Our target was a bacterial PilZ domain-containing protein: MEERRREKRAGEFQEIKEINRQPGDGSHILDLSPSGAKLETTLTFSLGEAVEFAYLKPGEAQETRHWGQVVWVLPSPTKPGRYLLGVEFLLPGG

We started from this antibody Fv, numbered sequentially along each chain: VH: EVQLVESGGGLVQPGGSLRLSCAASGFTSSVRNMHWVRQAPGKGLEWVAYIYSYSGNTYYADSVKGRFTISADTSKNTAYLQMNSLRAEDTAVYYCARYVVTSPTTPTFQTYWGQGTLVTVSS VL: DIQMTQSPSSLSASVGDRVTITCRASQSISYFLAWYQQKPGKAPKLLIYSADTLQSGVPSRFSGSRSGTDFTLTISSLQPEDFATYYCQQLGHLIYWTFGQGTKVEIK

Backbone model:
């Protein structure tokens, strides 16, 4: 019951500093893995659209940046005017 | 060293079939994306097909839908292009190409291309 | 689908000339545009990505710029090895690659 509810991690969210080289404007990383991320933003994207975003990990001086493609988009279930994006990263290679 | 090597090109009659291979080597991660791009003699670059091997999703240019099939065998780091119902306008050098990002902290975009394999469709 | 309109289709220039090639995207692709150089019998070589970022090993005489959906490749002082065909490529949608038709740069 209580364990099944996924709490919005406002205190655990990483703020996005930039998205497509524009100020992140309250955008957040909701979930992050080596291959992708779930983002919350006011910006709208289409499937397959390229996205680059940057954030600063706690205790680090240099921004971490990811370049990926949008693989799904949903309206936020809890915050009107916001969207959730699934992003698959362009993976490191050669 | 990082390499993409196309093979399987040749002369084929209209209506015939041909299978191209793109073998990848020297990449530090498994191949997850591969494009085929073709170039007819004296013409520009034309995108043909894409596979994202993690999900298996495939995508095609309208000019080849229903006739061409892209696939990948990640255990062999090889992508394939099965070409059926070939037409004279499919005559081209076929390149495989992939893009990668080299760092999560200061990403650089890179593309890798093979040297191409010639497909000639002629009676 | 995104269309890329590249111009001119060809140009003649002398060593030392400033050369400008343009591409226009049919819809916004942000800065996700690449420029390639291709010589006869060779695969395309990446020159610039993200509209203005020079690939490692590419001479500084190459530069790129963006204004909205208009993108420009500039060669500030053409060298003998720069006679080639140039292509833009949109990367605003990573699934479908779209190329401009190419610009052949020939010796005058």
């Amino acid at each position: 019951m209580e364990e099944r509810r996924r709490e919005k991690r406002a205190g655990e969210f990483q703020e996005i500093k930039e998205i497509n080289r524009q100020p992140g404007d309250g955008s957040h990383i909701l979930d992050l893995s080596p291959s992708g991320a779930k983002l919350e933003t006011t910006l709208t994207f289409s499937l397959g659209e390229a996205v680059e975003f940057a954030y600063l990990k706690p205790g680090e001086a240099q921004e971490t940046r990811h370049w990926g493609q949008v693989v799904w988009v949903l309206p936020s279930p809890t915050k009107p005017g916001r969207y959730l994006l699934g992003v698959e990263f362009l993976l490191p290679g050669g | 060293e990082v390499q993409l090597v196309e093979s399987g090109g040749g002369l084929v009659q209209p209506g015939g079939s041909l299978r191209l291979s793109c073998a990848a080597s020297g990449f530090t991660s498994s191949v997850r994306n591969m494009h085929w791009v073709r170039q007819a003699p004296g013409k520009g670059l034309e995108w043909v097909a894409y596979i994202y091997s993690y999900s298996g999703n495939t995508y095609y240019a309208d000019s080849v839908k229903g006739r061409f099939t892209i696939s990948a065998d990640t255990s062999k780091n090889t992508a394939y292009l099965q070409m059926n119902s070939l037409r004279a306008e499919d005559t081209a050098v076929y390149y495989c190409a992939r893009y990668v990002v080299t760092s999560p902290t200061t990403p650089t975009f890179q593309t890798y291309w093979g040297q191409g394999t010639l497909v000639t469709v002629s009676s | 689908d995104i269309q890329m309109t590249q111009s001119p289709s060809s140009l003649s220039a002398s060593v030392g000339d400033r050369v400008t090639i343009t591409c226009r995207a049919s819809q916004s692709i942000s800065y996700f545009l690449a420029w390639y150089q291709q010589k006869p019998g060779k695969a395309p070589k990446l020159l610039i990505y993200s509209a203005d970022t020079l690939q490692s090993g590419v001479p500084s005489r190459f530069s790129g710029s963006r204004s909205g959906t208009d993108f420009t490749l500039t060669i500030s002082s053409l060298q003998p090895e720069d006679f080639a065909t140039y292509y833009c490529q949109q990367l605003g949608h990573l699934i479908y690659w779209t190329f401009g038709q190419g610009t052949k740069v020939e010796i005058k």

Every structure and binding outcome here was computed, and nothing was measured.

We began with heavy P107Q/light F32I. The proline had rested against target R65, and the phenylalanine against target N20, A50, V51, E52 and W67. The double substitution was predicted to reduce affinity sharply. The complex could not be modelled reliably, so there were no new contacts to interpret. Losing the well-connected aromatic ring was a plausible cause, but the mutations were not separated.

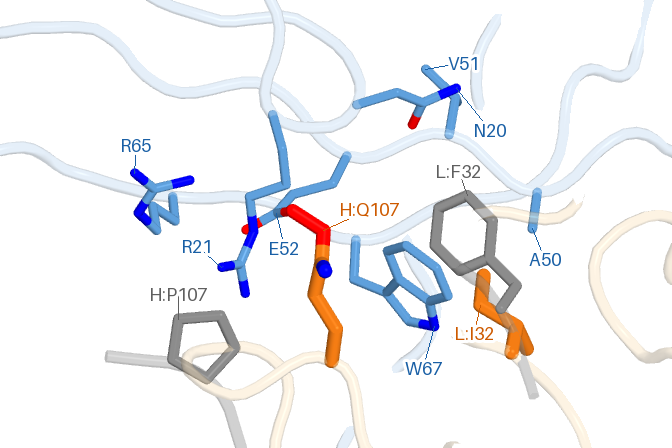
Light F32I and heavy P107Q are shown with target N20, R21, A50, V51, E52, R65 and W67, with old side chains gray, new ones orange and target residues blue. Here and below, any dashes link polar atoms that lie close in one sampled model; the text goes by what most predictions agree on, which may be fewer bonds.

Next came heavy Y52N/P104G. The tyrosine had leaned on target E88, while the proline made a backbone hydrogen bond with target R65. Predicted binding improved, and this became the parent sequence. Asparagine hydrogen-bonded to E88, glycine kept the backbone bond, and heavy S103 gained packing and a hydrogen bond with target H66. A polar partner for the carboxylate or a more flexible loop could each have helped.

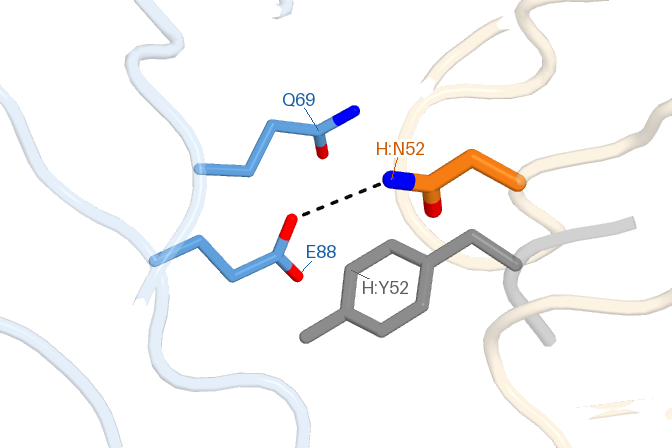
Heavy Y52N is shown with target Q69 and E88.

In heavy Y50E/light L91N, the original residues had only grazed target Q69 and A50, respectively. Introduced together, the mutations gave a severely compromised predicted affinity. Glutamate found no stable partner, and asparagine still just brushed A50. Such small contact changes did not explain the loss; perhaps the original side chains had supported the binding loops.

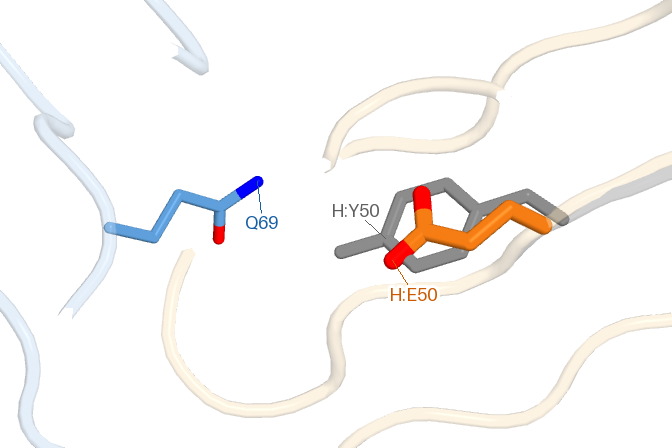
Heavy Y50E is shown with target Q69.

Heavy S30N changed a CDR-H1 serine that had no lasting contact with the target. Its effect on computed binding was neutral, so we kept the parent sequence. Asparagine made no lasting contact either, which probably explained the indifference.

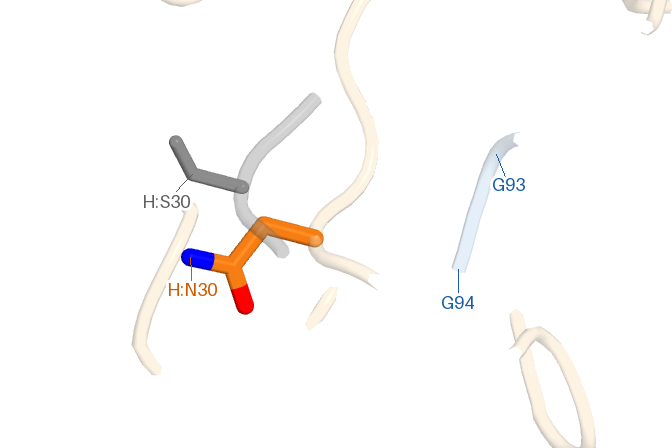
Heavy S30N is shown with target G93 and G94.

Heavy S103T added a methyl group to the CDR-H3 serine that touched and hydrogen-bonded to target H66. This left predicted affinity about as it was, and the serine stayed. Threonine kept the packing without the hydrogen bond, suggesting that this bond contributed little.

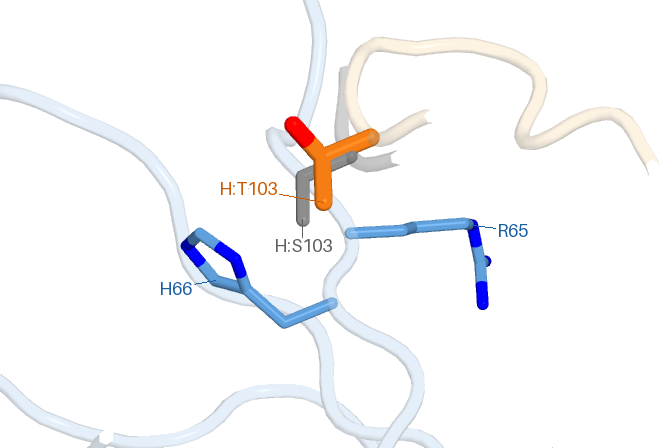
Heavy S103T is shown with target R65 and H66.

In the same loop, heavy V100L replaced a valine lying against target P92. The model indicated improved binding, and we carried the mutation forward. Leucine reached target L90 as well as P92, and heavy Y99 gained a hydrogen bond to target Q69. The longer side chain probably covered this hydrophobic stretch of the target's tail more fully.

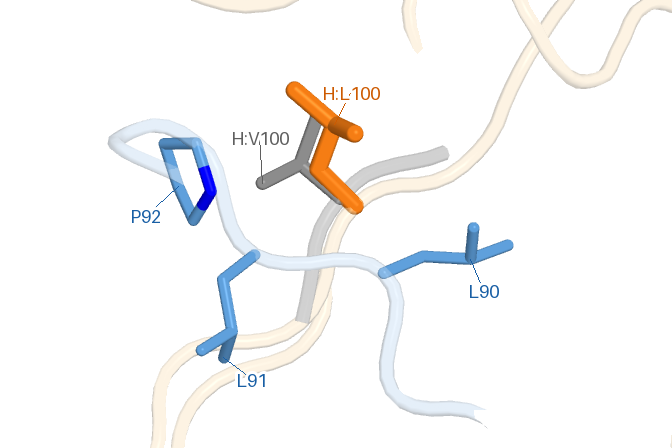
Heavy V100L is shown with target L90, L91 and P92.

Over in CDR-L1, light Y31D replaced a tyrosine that lay across target N20 and R21 and hydrogen-bonded to target E52. The substitution reduced predicted affinity and was dropped. Aspartate formed a salt bridge with R21 but gave up the packing and the bond to E52. Apparently the charge pair could not repay those losses.

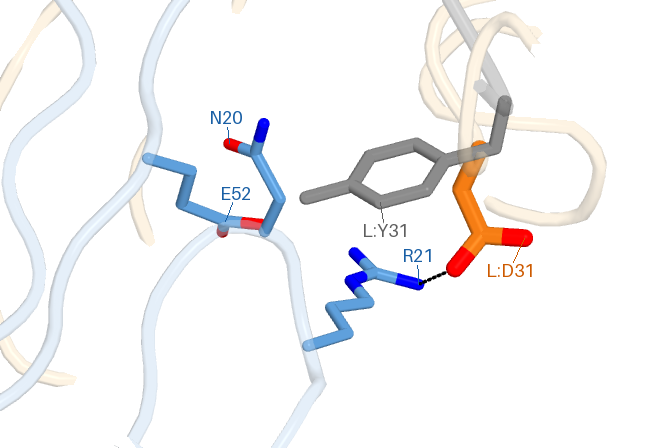
Light Y31D is shown with target N20, R21 and E52.

Next door, light F32L changed the ring that touched target N20, A50, V51 and W67 in the current parent sequence. Modelled binding deteriorated greatly. Leucine retained only W67, and a few new contacts elsewhere did not compensate. Because this mutation came alone, it was our clearest evidence that hydrophobicity was insufficient here; the shape of phenylalanine seemed to matter.

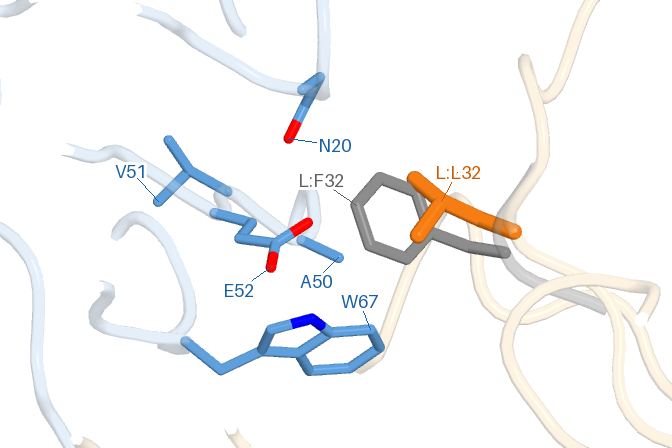
Light F32L is shown with target N20, A50, V51, E52 and W67.

Light S30R/Y31Q paired a change at a serine skimming target N20 with another at the tyrosine contacting target N20, R21 and E52. Together they gave a lower predicted affinity. Arginine formed a salt bridge with target E49, and glutamine kept all the tyrosine's partners, so the local contacts did not explain the result. Farther away, heavy V101 lost its backbone bond with target L90 and heavy Y99 its bond to target Q69, which may have contributed.

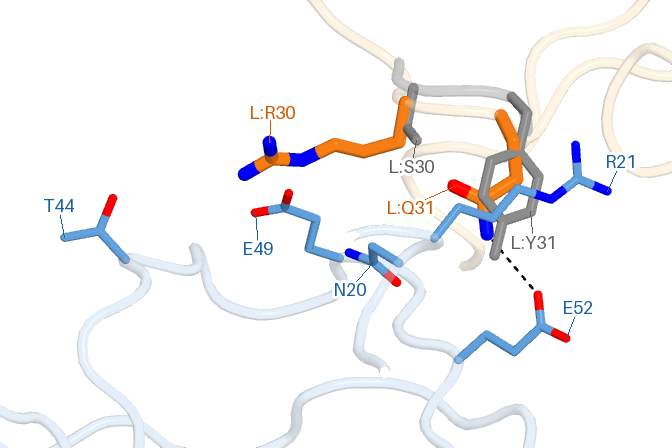
Light Y31Q and S30R are shown with target N20, R21, T44, E49 and E52.

We then tried heavy T105V/light H93Y, where threonine had touched target Q62 and histidine target E49. The predicted effect was neutral, and neither mutation was retained. Both contacts survived, and tyrosine also reached target S46, while heavy Y99 lost its bond to target Q69. Either these positions were tolerant or small changes cancelled out.

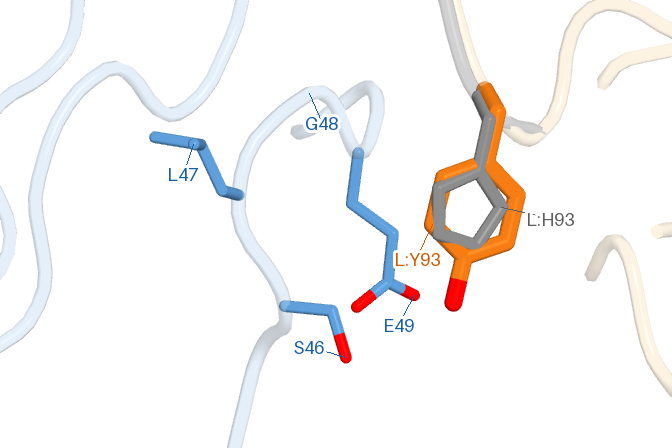
Light H93Y is shown with target S46, L47, G48 and E49.

Heavy Y99F/light Y31I replaced two tyrosines. The heavy one had touched target L90 and hydrogen-bonded to target Q69; the light one had engaged target N20, R21 and E52. This variant weakened predicted affinity. Phenylalanine sat against target W67 and L90 without the hydrogen bond, and isoleucine kept only R21. Heavy R32 and N52 also lost their links to target E88, although heavy S53 gained one. Reduced coverage at light 31 was one possible cause among several.

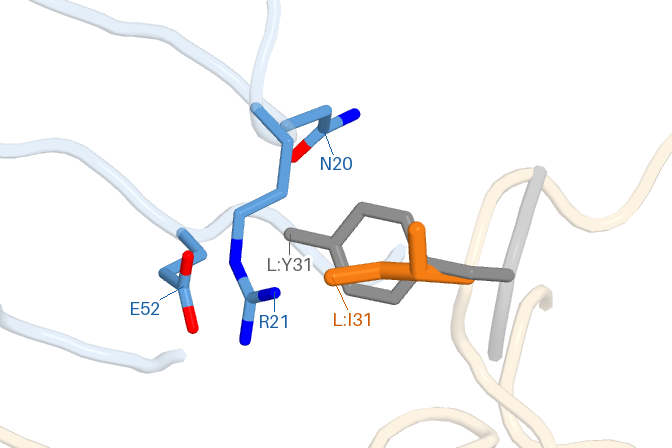
Light Y31I is shown with target N20, R21 and E52.

Heavy G104E/light L94I altered two residues that made backbone hydrogen bonds, glycine with target R65 and leucine with target G48. The leucine also touched target A50 and Q69. The model returned impaired binding. Both backbone bonds disappeared: glutamate merely skirted target E63 and R65, and isoleucine kept only A50. Either new side chain might have shifted its loop out of position.

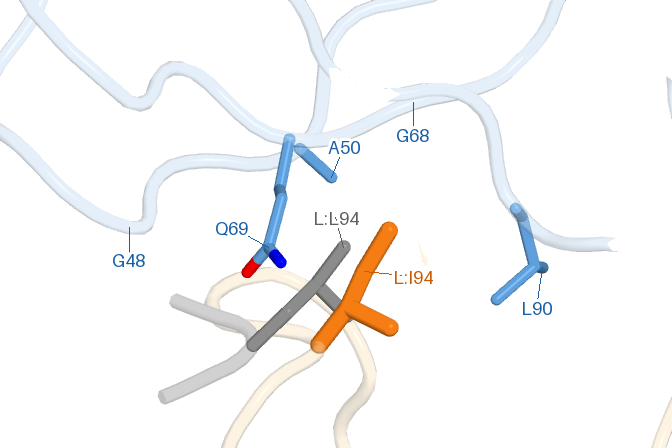
Light L94I is shown with target G48, A50, G68, Q69 and L90.

The next variant was heavy N52R/T108K/F109L. Asparagine had hydrogen-bonded to target E88, threonine had no regular partner, and phenylalanine had touched target W67. The triple substitution enhanced predicted affinity and became the parent sequence. Arginine formed a salt bridge with E88, in place of one from heavy R32, and lay against target V71. Lysine remained unengaged, and leucine kept W67. Heavy Y54 also settled against target S35 and E88, while heavy Y50 took over the bond to target Q69. Arginine's charge and reach offered the likeliest explanation, though it was never tested alone.

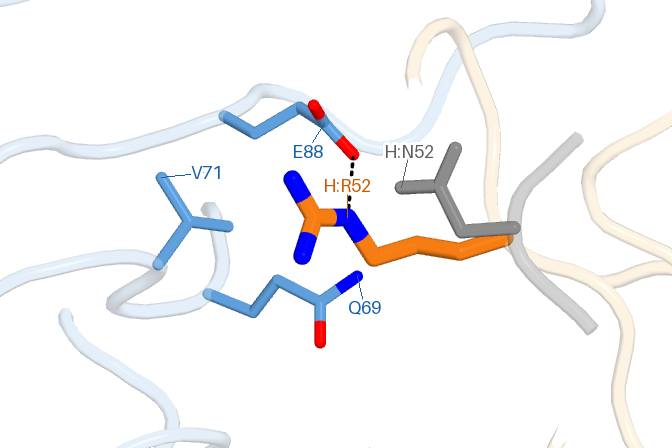
Heavy N52R is shown with target Q69, V71 and E88.

Heavy T28L/R52Y/light T53E changed that arginine, along with a heavy threonine resting on target P92 and a light threonine just reaching target R21. Computed binding deteriorated, and we kept the parent sequence. Tyrosine hydrogen-bonded to E88 but lacked the salt bridge and the V71 contact, and heavy Y54 lost S35 and E88. Leucine only brushed target G93, while glutamate paired with R21. This fitted a preference for arginine at heavy 52, although the lost P92 contact could also have mattered.

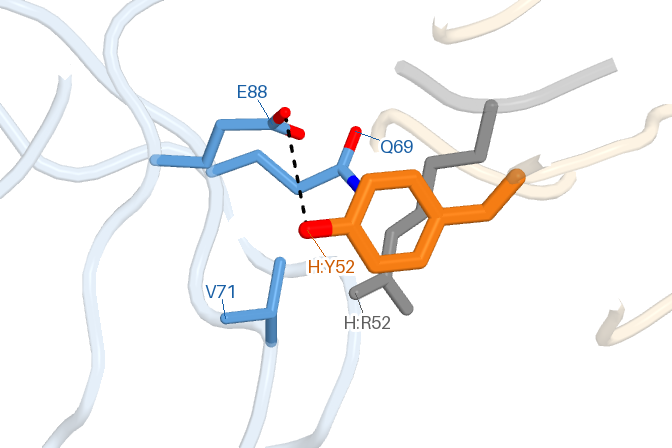
Heavy R52Y is shown with target Q69, V71 and E88.

Light Y31K/F32I replaced both CDR-L1 aromatics, which between them covered target N20, R21, A50, V51, E52 and W67. With these mutations, predicted affinity was heavily compromised. Lysine held no contact, isoleucine kept only W67, and CDR-H3 lost some packing too. The rings' broad coverage was probably what was missing, and lysine may also have been repelled by R21.

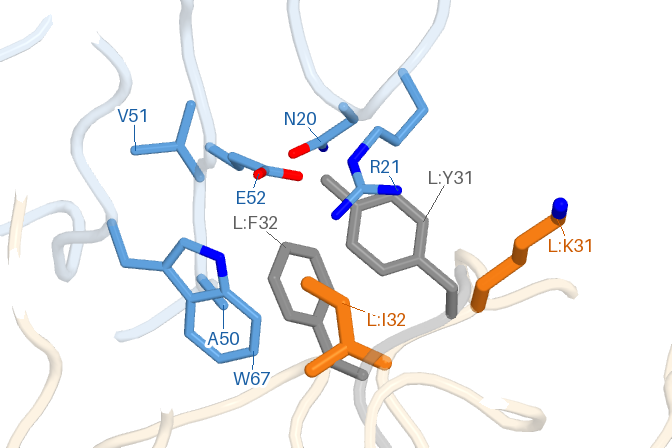
Light F32I and Y31K are shown with target N20, R21, A50, V51, E52 and W67.

In heavy S30T/light F32W/S50D, the heavy serine had by now been touching target G93 and hydrogen-bonding to the backbone of target P92. The phenylalanine had spanned target N20, A50, V51, E52 and W67, and the light serine had grazed target R21 and W67. The predicted effect was strongly detrimental. Tryptophan kept every partner except W67, threonine only brushed target G94, and aspartate made no stable contact. The binder shifted, and heavy R52 and Y54 lost packing. The larger ring may have fitted poorly, but the three mutations could not be disentangled.

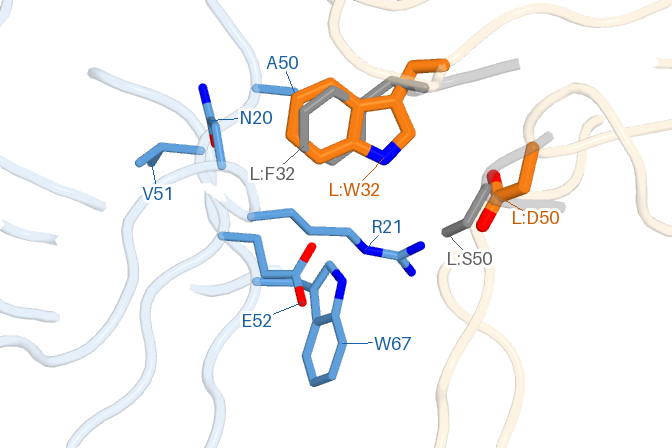
Light F32W and S50D are shown with target N20, R21, A50, V51, E52 and W67.

The best design overall therefore carried heavy Y52R/V100L/P104G/T108K/F109L and the original light chain. It was predicted to bind far better than the start, with a confidently modelled interface: VH: EVQLVESGGGLVQPGGSLRLSCAASGFTSSVRNMHWVRQAPGKGLEWVAYIRSYSGNTYYADSVKGRFTISADTSKNTAYLQMNSLRAEDTAVYYCARYLVTSGTTPKLQTYWGQGTLVTVSS VL: DIQMTQSPSSLSASVGDRVTITCRASQSISYFLAWYQQKPGKAPKLLIYSADTLQSGVPSRFSGSRSGTDFTLTISSLQPEDFATYYCQQLGHLIYWTFGQGTKVEIK

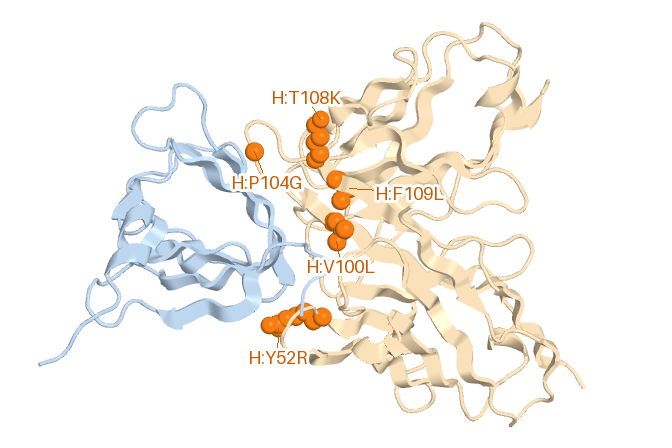
The final complex is shown with the target pale blue, the binder pale orange and the side chains that differ from the start as orange spheres.

So what did this target want? The predictions favored phenylalanine at light 32, spanning target N20, A50, V51, E52 and W67, with tyrosine at light 31 covering target R21 and bonding to E52. They favored leucine at heavy 100 against the target's L90–P92 stretch and, less directly, arginine at heavy 52 against target E88 and V71. The preferred design also held backbone bonds from heavy V101 and G104 to target L90 and R65, and from light G92 and L94 to target A50 and G48.

The predictions argued against replacing either CDR-L1 aromatic, disturbing those backbone bonds, or putting polar replacements at heavy Y50 and light L91 together, however slight their contacts looked. Nor did they reward salt bridges for their own sake: every variant that introduced a charged partner for target R21 or E49 was predicted to bind less well than its parent sequence.